Biochemist: A tyrosine on a helix of BolA, a cell division protein from Gammaproteobacteria, is met by both chains of this antibody Fv.

The target sequence is: MQANELQQVLESKLTDCQVIVNGDDGRHFEVIAIGEVFATLSPVKKQQHVYSGLNELISSGAVHAVQIRTYTPEQWKDAEKLRVG

The starting Fv is: VH: EVQLVESGGGLVQPGGSLRLSCAASGFTLSGSFMNWVRQAPGKGLEWVGEIDYNSKSYTTHYAESVKGRFTISRDDSKNSLYLQMNSLKTEDTAVYYCARLEMLVLSGGGFKFNLDPWGQGTTVTVSS VL: DIVMTQTPLSLSVTPGQPASISCKSSQSFPEDFDYGGYNWVLQKPGQSPQRLIYEGSKRDSGVPDRFSGSGSGTDFTLKISRVEAEDVGVYYCMQVEDHPTFGQGTKLEIK

Here is the predicted structure of the unmutated complex.
């Protein structure tokens, strides 16, 4: 599965988030989810929220491993200045 | 290899201050959710606090026993985590560990949500 | 805070015999999320803690198969089918569903 395909799936399932997916080997991905919903969630709850859009793909083996990072929109403004690509 | 190394422990009098450092190697601290955990002599593990990976206004949370006295910070350009301890009390005597919160989702529905790696610890003794 | 309650707090075991440690959390973990925040950790004498079991039941790399984890809801168990001398240390259950919290520890000694 390609990163842009995964991104489109996640954006369709996580309507409360902007989603950015990185990964070029079709198996290991970084998922960046940006949304106000994360302002009040614990670290594991943030993972679980994003995972709700992934669980079928992960269970089927279409996605092998995912690193999930979450931001509020305010946090993302700062974080994207420091990231390359 | 993925590694954390604490430093800065020592003997300090009650009411004093101490700053601990935690150097990461084998991974970039940037994007990692980090914790401090302590262990008083002969006692169990006690969470001290956490700091997120959001780059400008790192969100921190603290155990009630240290809130207002301890401050966690990080310098991702130096791959380092810090614990500033002020108004130290004798009950703060402990070995202090830094630890990364690993949050990896694996195929087949597996999750590695745990503290890994742990540092070797640095000893803080608060005594007159 | 999620409170983790461990029993027993001390075990003295004849080599080759089984051991069992129970842990109870004050809150249920999500059923549809394979207990990803629930772990068992071993602290051998003079060492920092190290992971044994993640996801409630999965052995970390290099952990012998005589260690097994099980449980659901609020109740979790670590079992050692045959205790060996290198198993001595303090065992902690730990959760990271919220910020990390730990059981009181179970000291395992050889009788």

What surrounds that tyrosine?

Structural biologist: Numbering is sequential along each chain; binder residues carry VH or VL, and all others are the target's. The tyrosine, Y51, lies against VH V105, VH F111 and VL F33. Other hydrophobic side chains cover P43 and V44, while the second VH loop reaches Y71, Q75 and D78. All structures and binding effects here are computed, not measured.

Biochemist: Does VH F111V/VL F33I make the Fv a weaker binder?

Structural biologist: No, predicted binding is about unchanged. Neither smaller side chain holds Y51, VL I33 also misses Q48, and VH L101 leaves P43. But VL Y35 moves onto Q48 and Y51, perhaps compensating. The starting design remains the current lead.

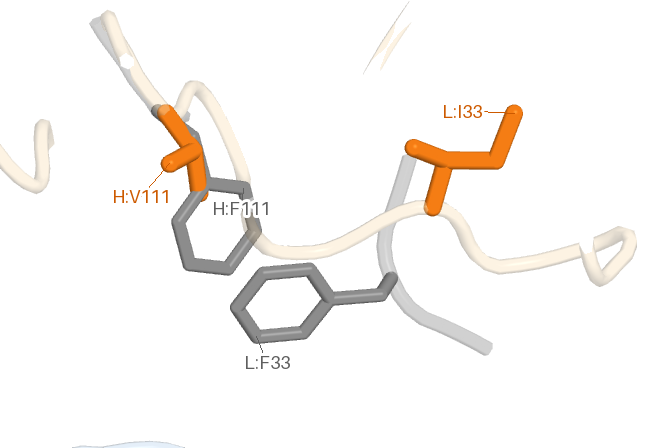
VH F111V/VL F33I is shown with the old binder overlaid on the new pose, old side chains gray and new ones orange; target residues, blue elsewhere, are too distant to draw. In every panel, a dashed line is a polar contact in that particular model; the text follows the consensus of the predictions, so the two can differ.

Biochemist: Is binding worse after VH N54G/L106D than in the current lead?

Structural biologist: Yes, it is predicted to be worse. In the lead, VH N54 rests on Y71 and Q75, and VH L106 grazes I58, H64 and A65. The mutant cannot be placed reliably, so its contacts offer no explanation.

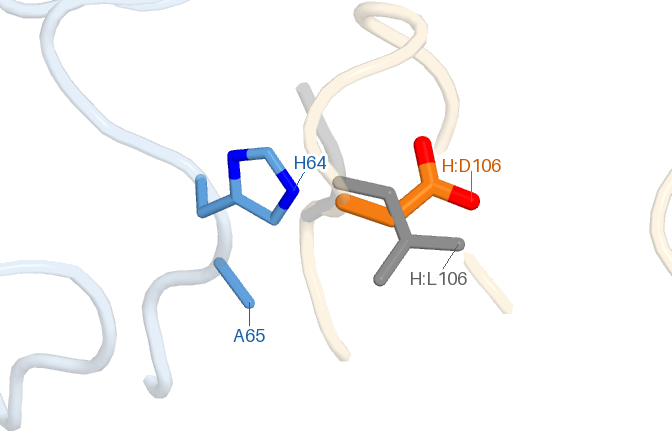
VH L106D is shown with target H64 and A65.

Biochemist: If VH K56N/L101I were made, would it lose grip?

Structural biologist: Yes, its grip is expected to loosen. Asparagine lacks the charge that pairs VH K56 with D78, and isoleucine reshapes a side chain lying against P43. Either could matter, but the new pose is too uncertain to tell.

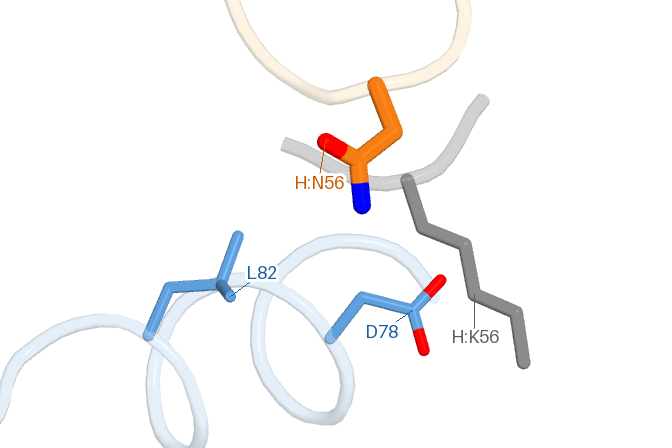
VH K56N is shown with target D78 and L82.

Biochemist: Does VH F33Y/VL H99W weaken binding?

Structural biologist: No, predicted binding strengthens, and this becomes the current lead. VH Y33 stays on P43 and adds a hydrogen bond to K46. VL W99 covers S42 and P43, where histidine has no stable contact. VH M103 also gains V44, although backbone bonds to R69 and V66 disappear. Fuller burial around the proline probably helps, but neither change can take sole credit.

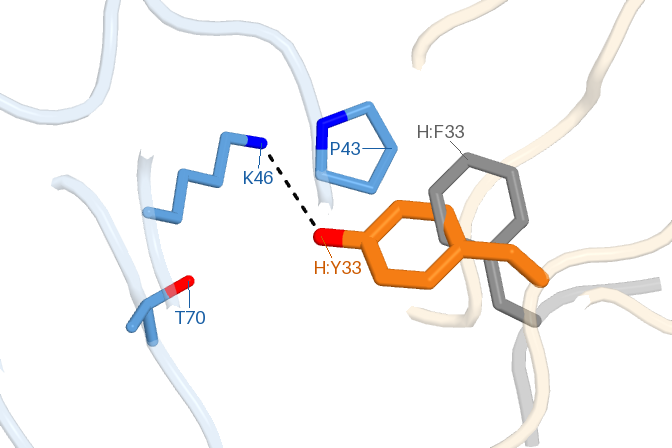
VH F33Y is shown with target P43, K46 and T70.

Biochemist: Is the Fv a worse binder after VH E50T/S107M/F111S with VL V96T?

Structural biologist: Yes, it is modelled to bind worse. VH S111 loses Y51, VL T96 only brushes V44, and VH T50 gives up a faint touch on P43. VH M107 keeps the H64 contacts and adds G61, and VH V105 regains its V66 bond. The lost hydrophobic cover plausibly outweighs those gains.

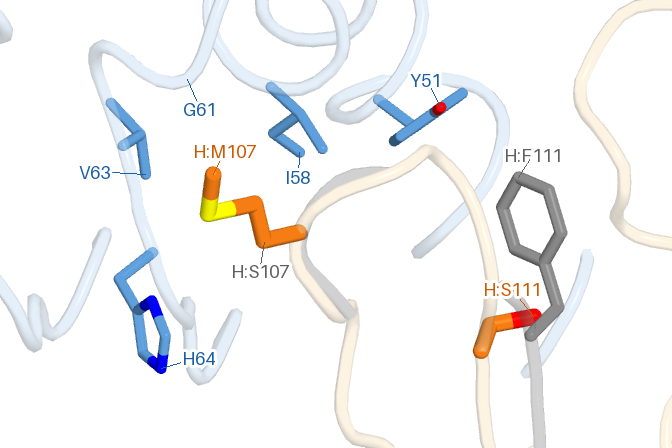
VH S107M/F111S is shown with target Y51, I58, G61 and H64.

Biochemist: Would a VH V105Y/G108D mutant lose grip?

Structural biologist: Yes, its predicted grip loosens. VH Y105 keeps Y51 and adds packing and a hydrogen bond at Q47, while VL D98 gains K45. However, VH D108 loses glycine's backbone bond to I58. The loop may accommodate these larger residues poorly, despite the new contacts.

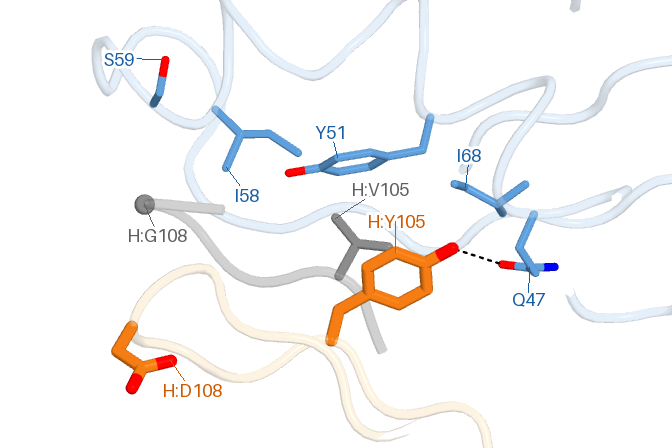
VH V105Y/G108D is shown with target Q47, Y51 and I58.

Biochemist: Does VL F33I/E97D make it a weaker binder?

Structural biologist: Yes, weaker in the prediction. VL I33 again leaves Q48 and Y51, this time with no ring stepping in. VL D97, a carbon shorter than glutamate, loses the hydrogen bond to Q48 and the backbone bond to S42. Both changes withdraw from Q48, which may explain the cost.

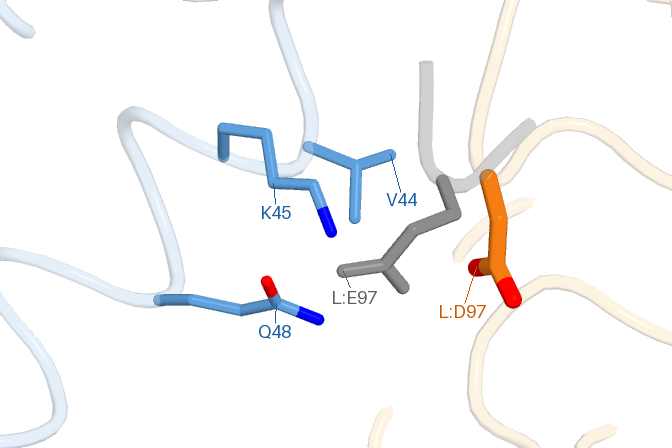
VL E97D is shown with target V44, K45 and Q48.

Biochemist: Is binding worse after VH G31R/Y33D/Y53F with VL F33Y?

Structural biologist: No, it is computed to be about the same, so the lead stays. The pose shifts. VH R31 grazes Q67 instead of R69, VH D33 keeps P43 but drops K46, and VH F53 leaves R69, T70 and Y71. VL Y33 keeps Y51 and trades Q48 for N55. Some packing on V44 and H64 goes too. A new salt bridge from VH D52 to K46, and VH S57 engaging Q75, may balance these losses.

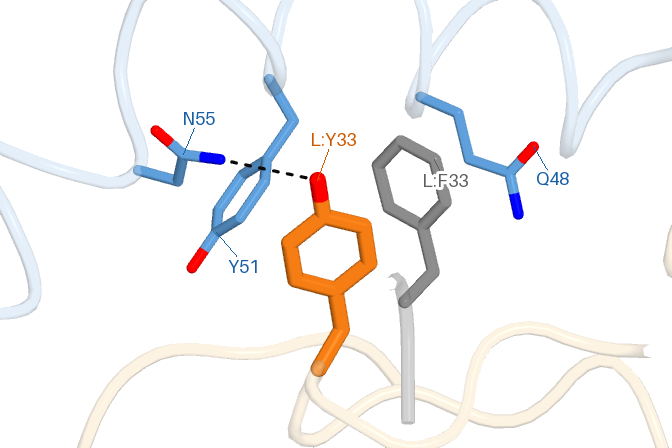
VL F33Y is shown with target Q48, Y51 and N55.

Biochemist: If VH S57G/G109D were made, would its grip loosen?

Structural biologist: No, the expected grip is similar, and the lead stands. VH G57 loses serine's hydrogen bond to D78, and VH D109 loses glancing contacts with Y51 and I58. New bonds from VH V105 and VH S107 to the backbones of V66 and I58 may offset that.

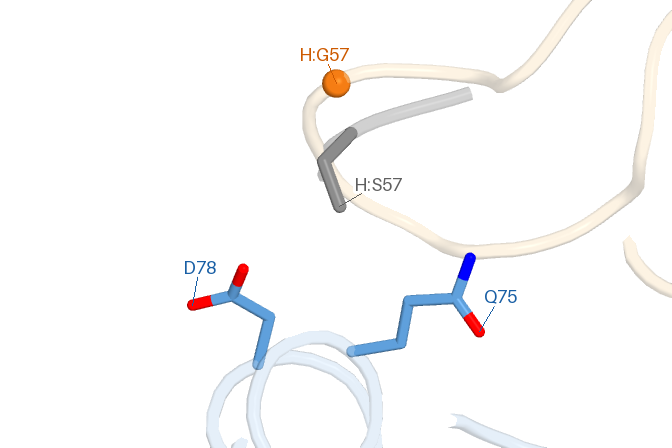
VH S57G is shown with target Q75 and D78.

Biochemist: Does VH L104E/S107L weaken binding?

Structural biologist: No, modelled binding is stronger, and both changes join the current lead. VH L107 lies against H64 without serine's backbone bond, and VH N54 picks up Y71. VH position 104 has no settled contact before or after. Leucine may give the histidine ring a broader surface, but the contacts explain the gain only partly.

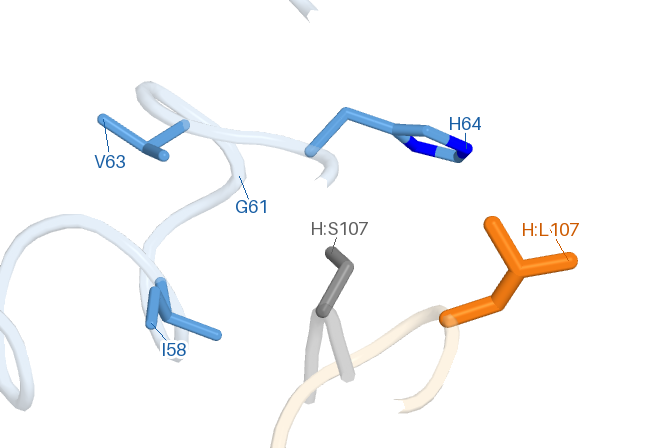
VH S107L is shown with target I58, G61, V63 and H64.

Biochemist: Is VH G108S/F111H a worse binder than the current lead?

Structural biologist: No, it is predicted to bind about equally, and is not kept. VH G108 only skims I58 in this lead, so serine forfeits little. VH H111 still meets Y51, suggesting that another flat ring can serve there.

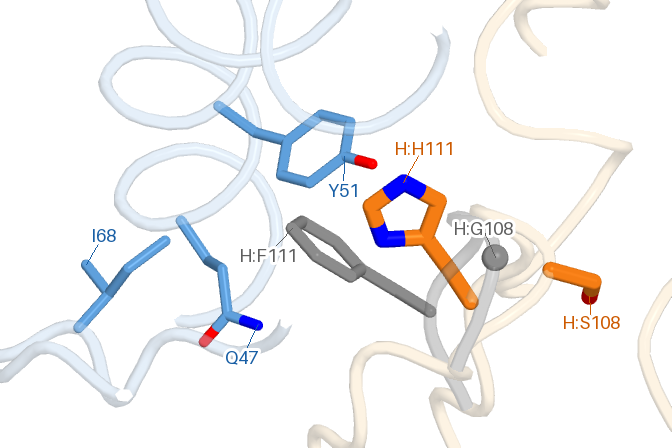
VH G108S/F111H is shown with target Q47, Y51 and I68.

Biochemist: Would VH Y33W/VL E97L lose grip?

Structural biologist: Yes, its computed grip loosens. VH W33 keeps P43 but loses the K46 hydrogen bond. VL L97 keeps the backbone bond to S42, but its nonpolar side chain cannot bond to Q48. VH N54 also leaves Y71. Losing those polar contacts without replacement is a likely cause.

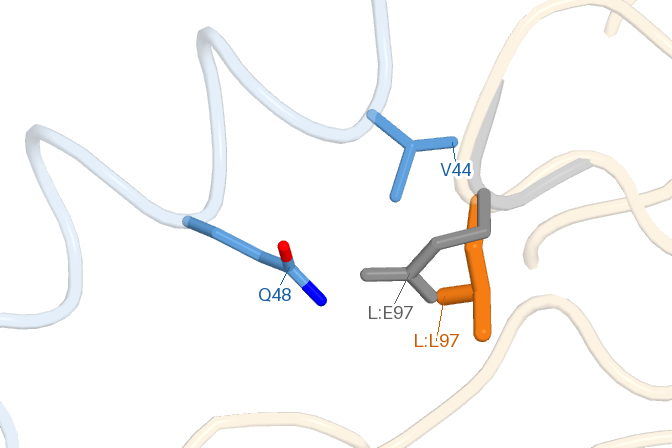
VL E97L is shown with target V44 and Q48.

Biochemist: Does VH D52P/G108S make binding weaker?

Structural biologist: Yes, predicted binding weakens. VH P52 loses aspartate's hydrogen bond to Q75, and VH N54 and VH T59 also let go of Q75. VH S108 loses a light touch on I58, as in the earlier tolerated mutant, so I suspect proline distorts the loop facing Q75.

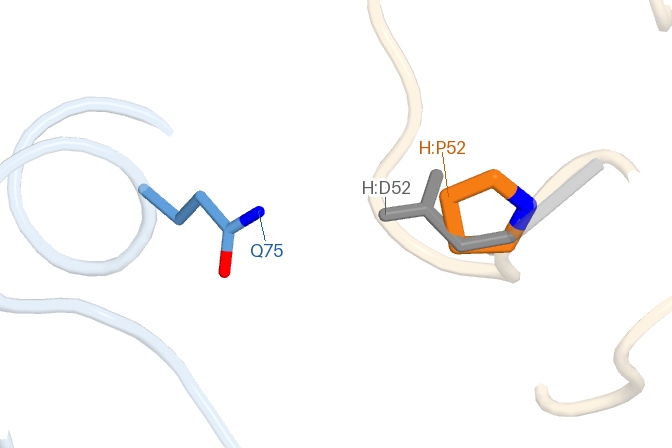
VH D52P is shown with target Q75.

Biochemist: Is binding worse after VH S57L/L107Y?

Structural biologist: No, it is modelled as about the same, leaving the lead in place. VH L57 exchanges the D78 hydrogen bond for packing on E74 and Q75 and a backbone bond to Q75, apparently an even trade. VH Y107 covers H64 as leucine does.

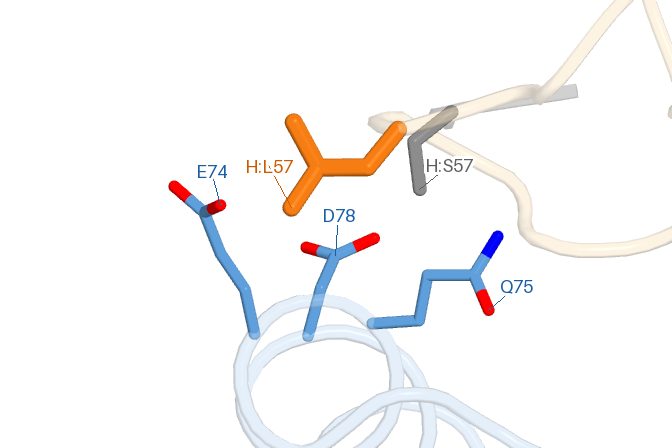
VH S57L is shown with target E74, Q75 and D78.

Biochemist: If VH N54V/V105I with VL D32I/D34A were made, would it lose grip?

Structural biologist: No, its predicted grip tightens, making it the current lead. VH V54 keeps Y71 and Q75. VH I105 reaches Y51, where valine only brushes I58 and V66. Neither VL aspartate has a stable contact; VL I32 now meets N55, while VL A34 stays free. VH S57 gains a bond to Q75, and VL D98 replaces VL E97 in bonding to S42, though VH K56 and VH F113 stop packing on D78 and Q47, respectively. Added nonpolar cover along the helix may help, but no change is isolated.

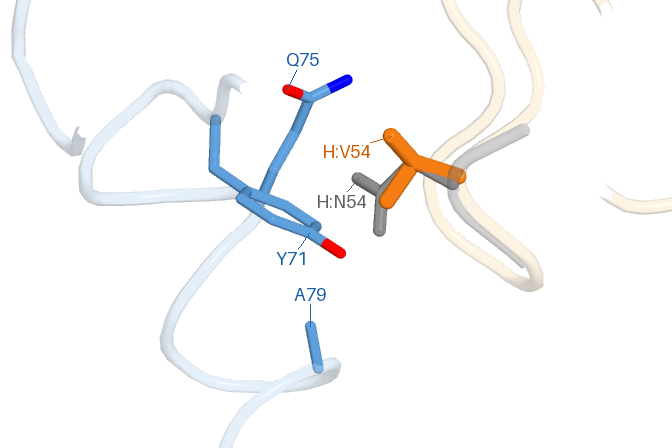
VH N54V is shown with target Y71, Q75 and A79.

Biochemist: Does VH S57N/F113I make it a weaker binder?

Structural biologist: No, computed binding is about unchanged, and the lead stays. VH N57 keeps the backbone bond to Q75 but loses the packing there and the D78 bond. VH I113 still covers V44. VH I105 and VH F111 leave Y51, and VH Y53 releases T70. Possibly in compensation, VH G108 bonds to Y51, VH F111 meets Q47 and VH S55 meets Q75.

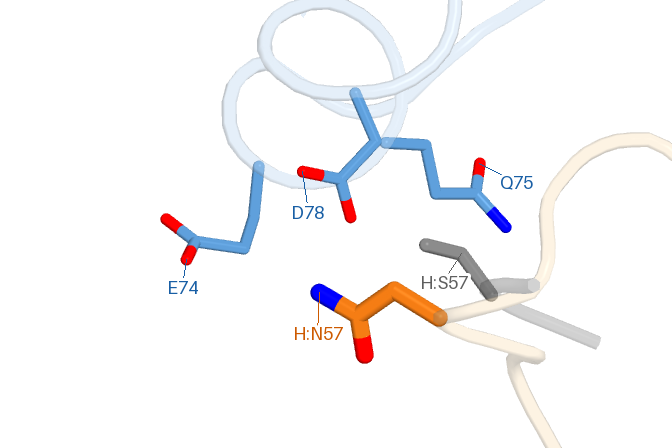
VH S57N is shown with target E74, Q75 and D78.

Biochemist: Which design comes out best overall?

Structural biologist: The one carrying VH F33Y/N54V/L104E/V105I/S107L and VL D32I/D34A/H99W. It is predicted to bind far better than the start, with moderate confidence in its interface.

Its sequence is: VH: EVQLVESGGGLVQPGGSLRLSCAASGFTLSGSYMNWVRQAPGKGLEWVGEIDYVSKSYTTHYAESVKGRFTISRDDSKNSLYLQMNSLKTEDTAVYYCARLEMEILLGGGFKFNLDPWGQGTTVTVSS VL: DIVMTQTPLSLSVTPGQPASISCKSSQSFPEIFAYGGYNWVLQKPGQSPQRLIYEGSKRDSGVPDRFSGSGSGTDFTLKISRVEAEDVGVYYCMQVEDWPTFGQGTKLEIK

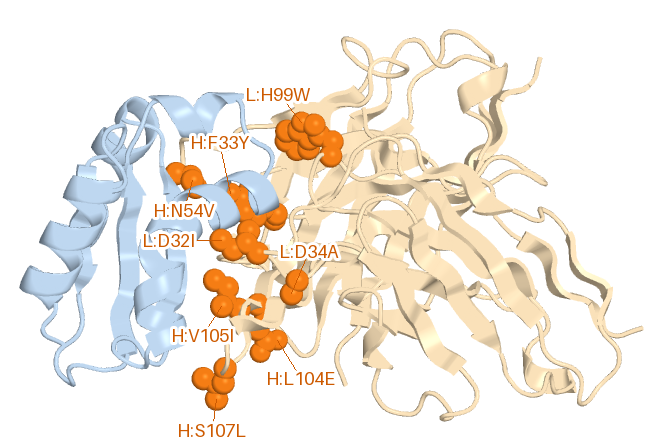
The final complex shows the target in pale blue, the binder in pale orange and side chains that differ from the start as orange spheres.

Biochemist: What does this target want from a binder?

Structural biologist: The predictions favor hydrophobic cover over P43 and V44, supplied by VH Y33, VH L101, VH M103, VH F113 and VL W99. Around Y51 and N55, they favor rings at VH 111 and VL 33, with isoleucines at VH 105 and VL 32. H64 accepts leucine or tyrosine at VH 107, and Y71 accepts valine at VH 54. Polar partners complete the site: VH Y33 for K46, VL E97 for Q48 and VH D52 for Q75.

They disfavor uncovering Y51 or abandoning K46 without a substitute, aspartate or leucine at VL 97, proline at VH 52, and the pairing VH V105Y/G108D. Because every mutant combines changes, each preference for a single position remains an inference.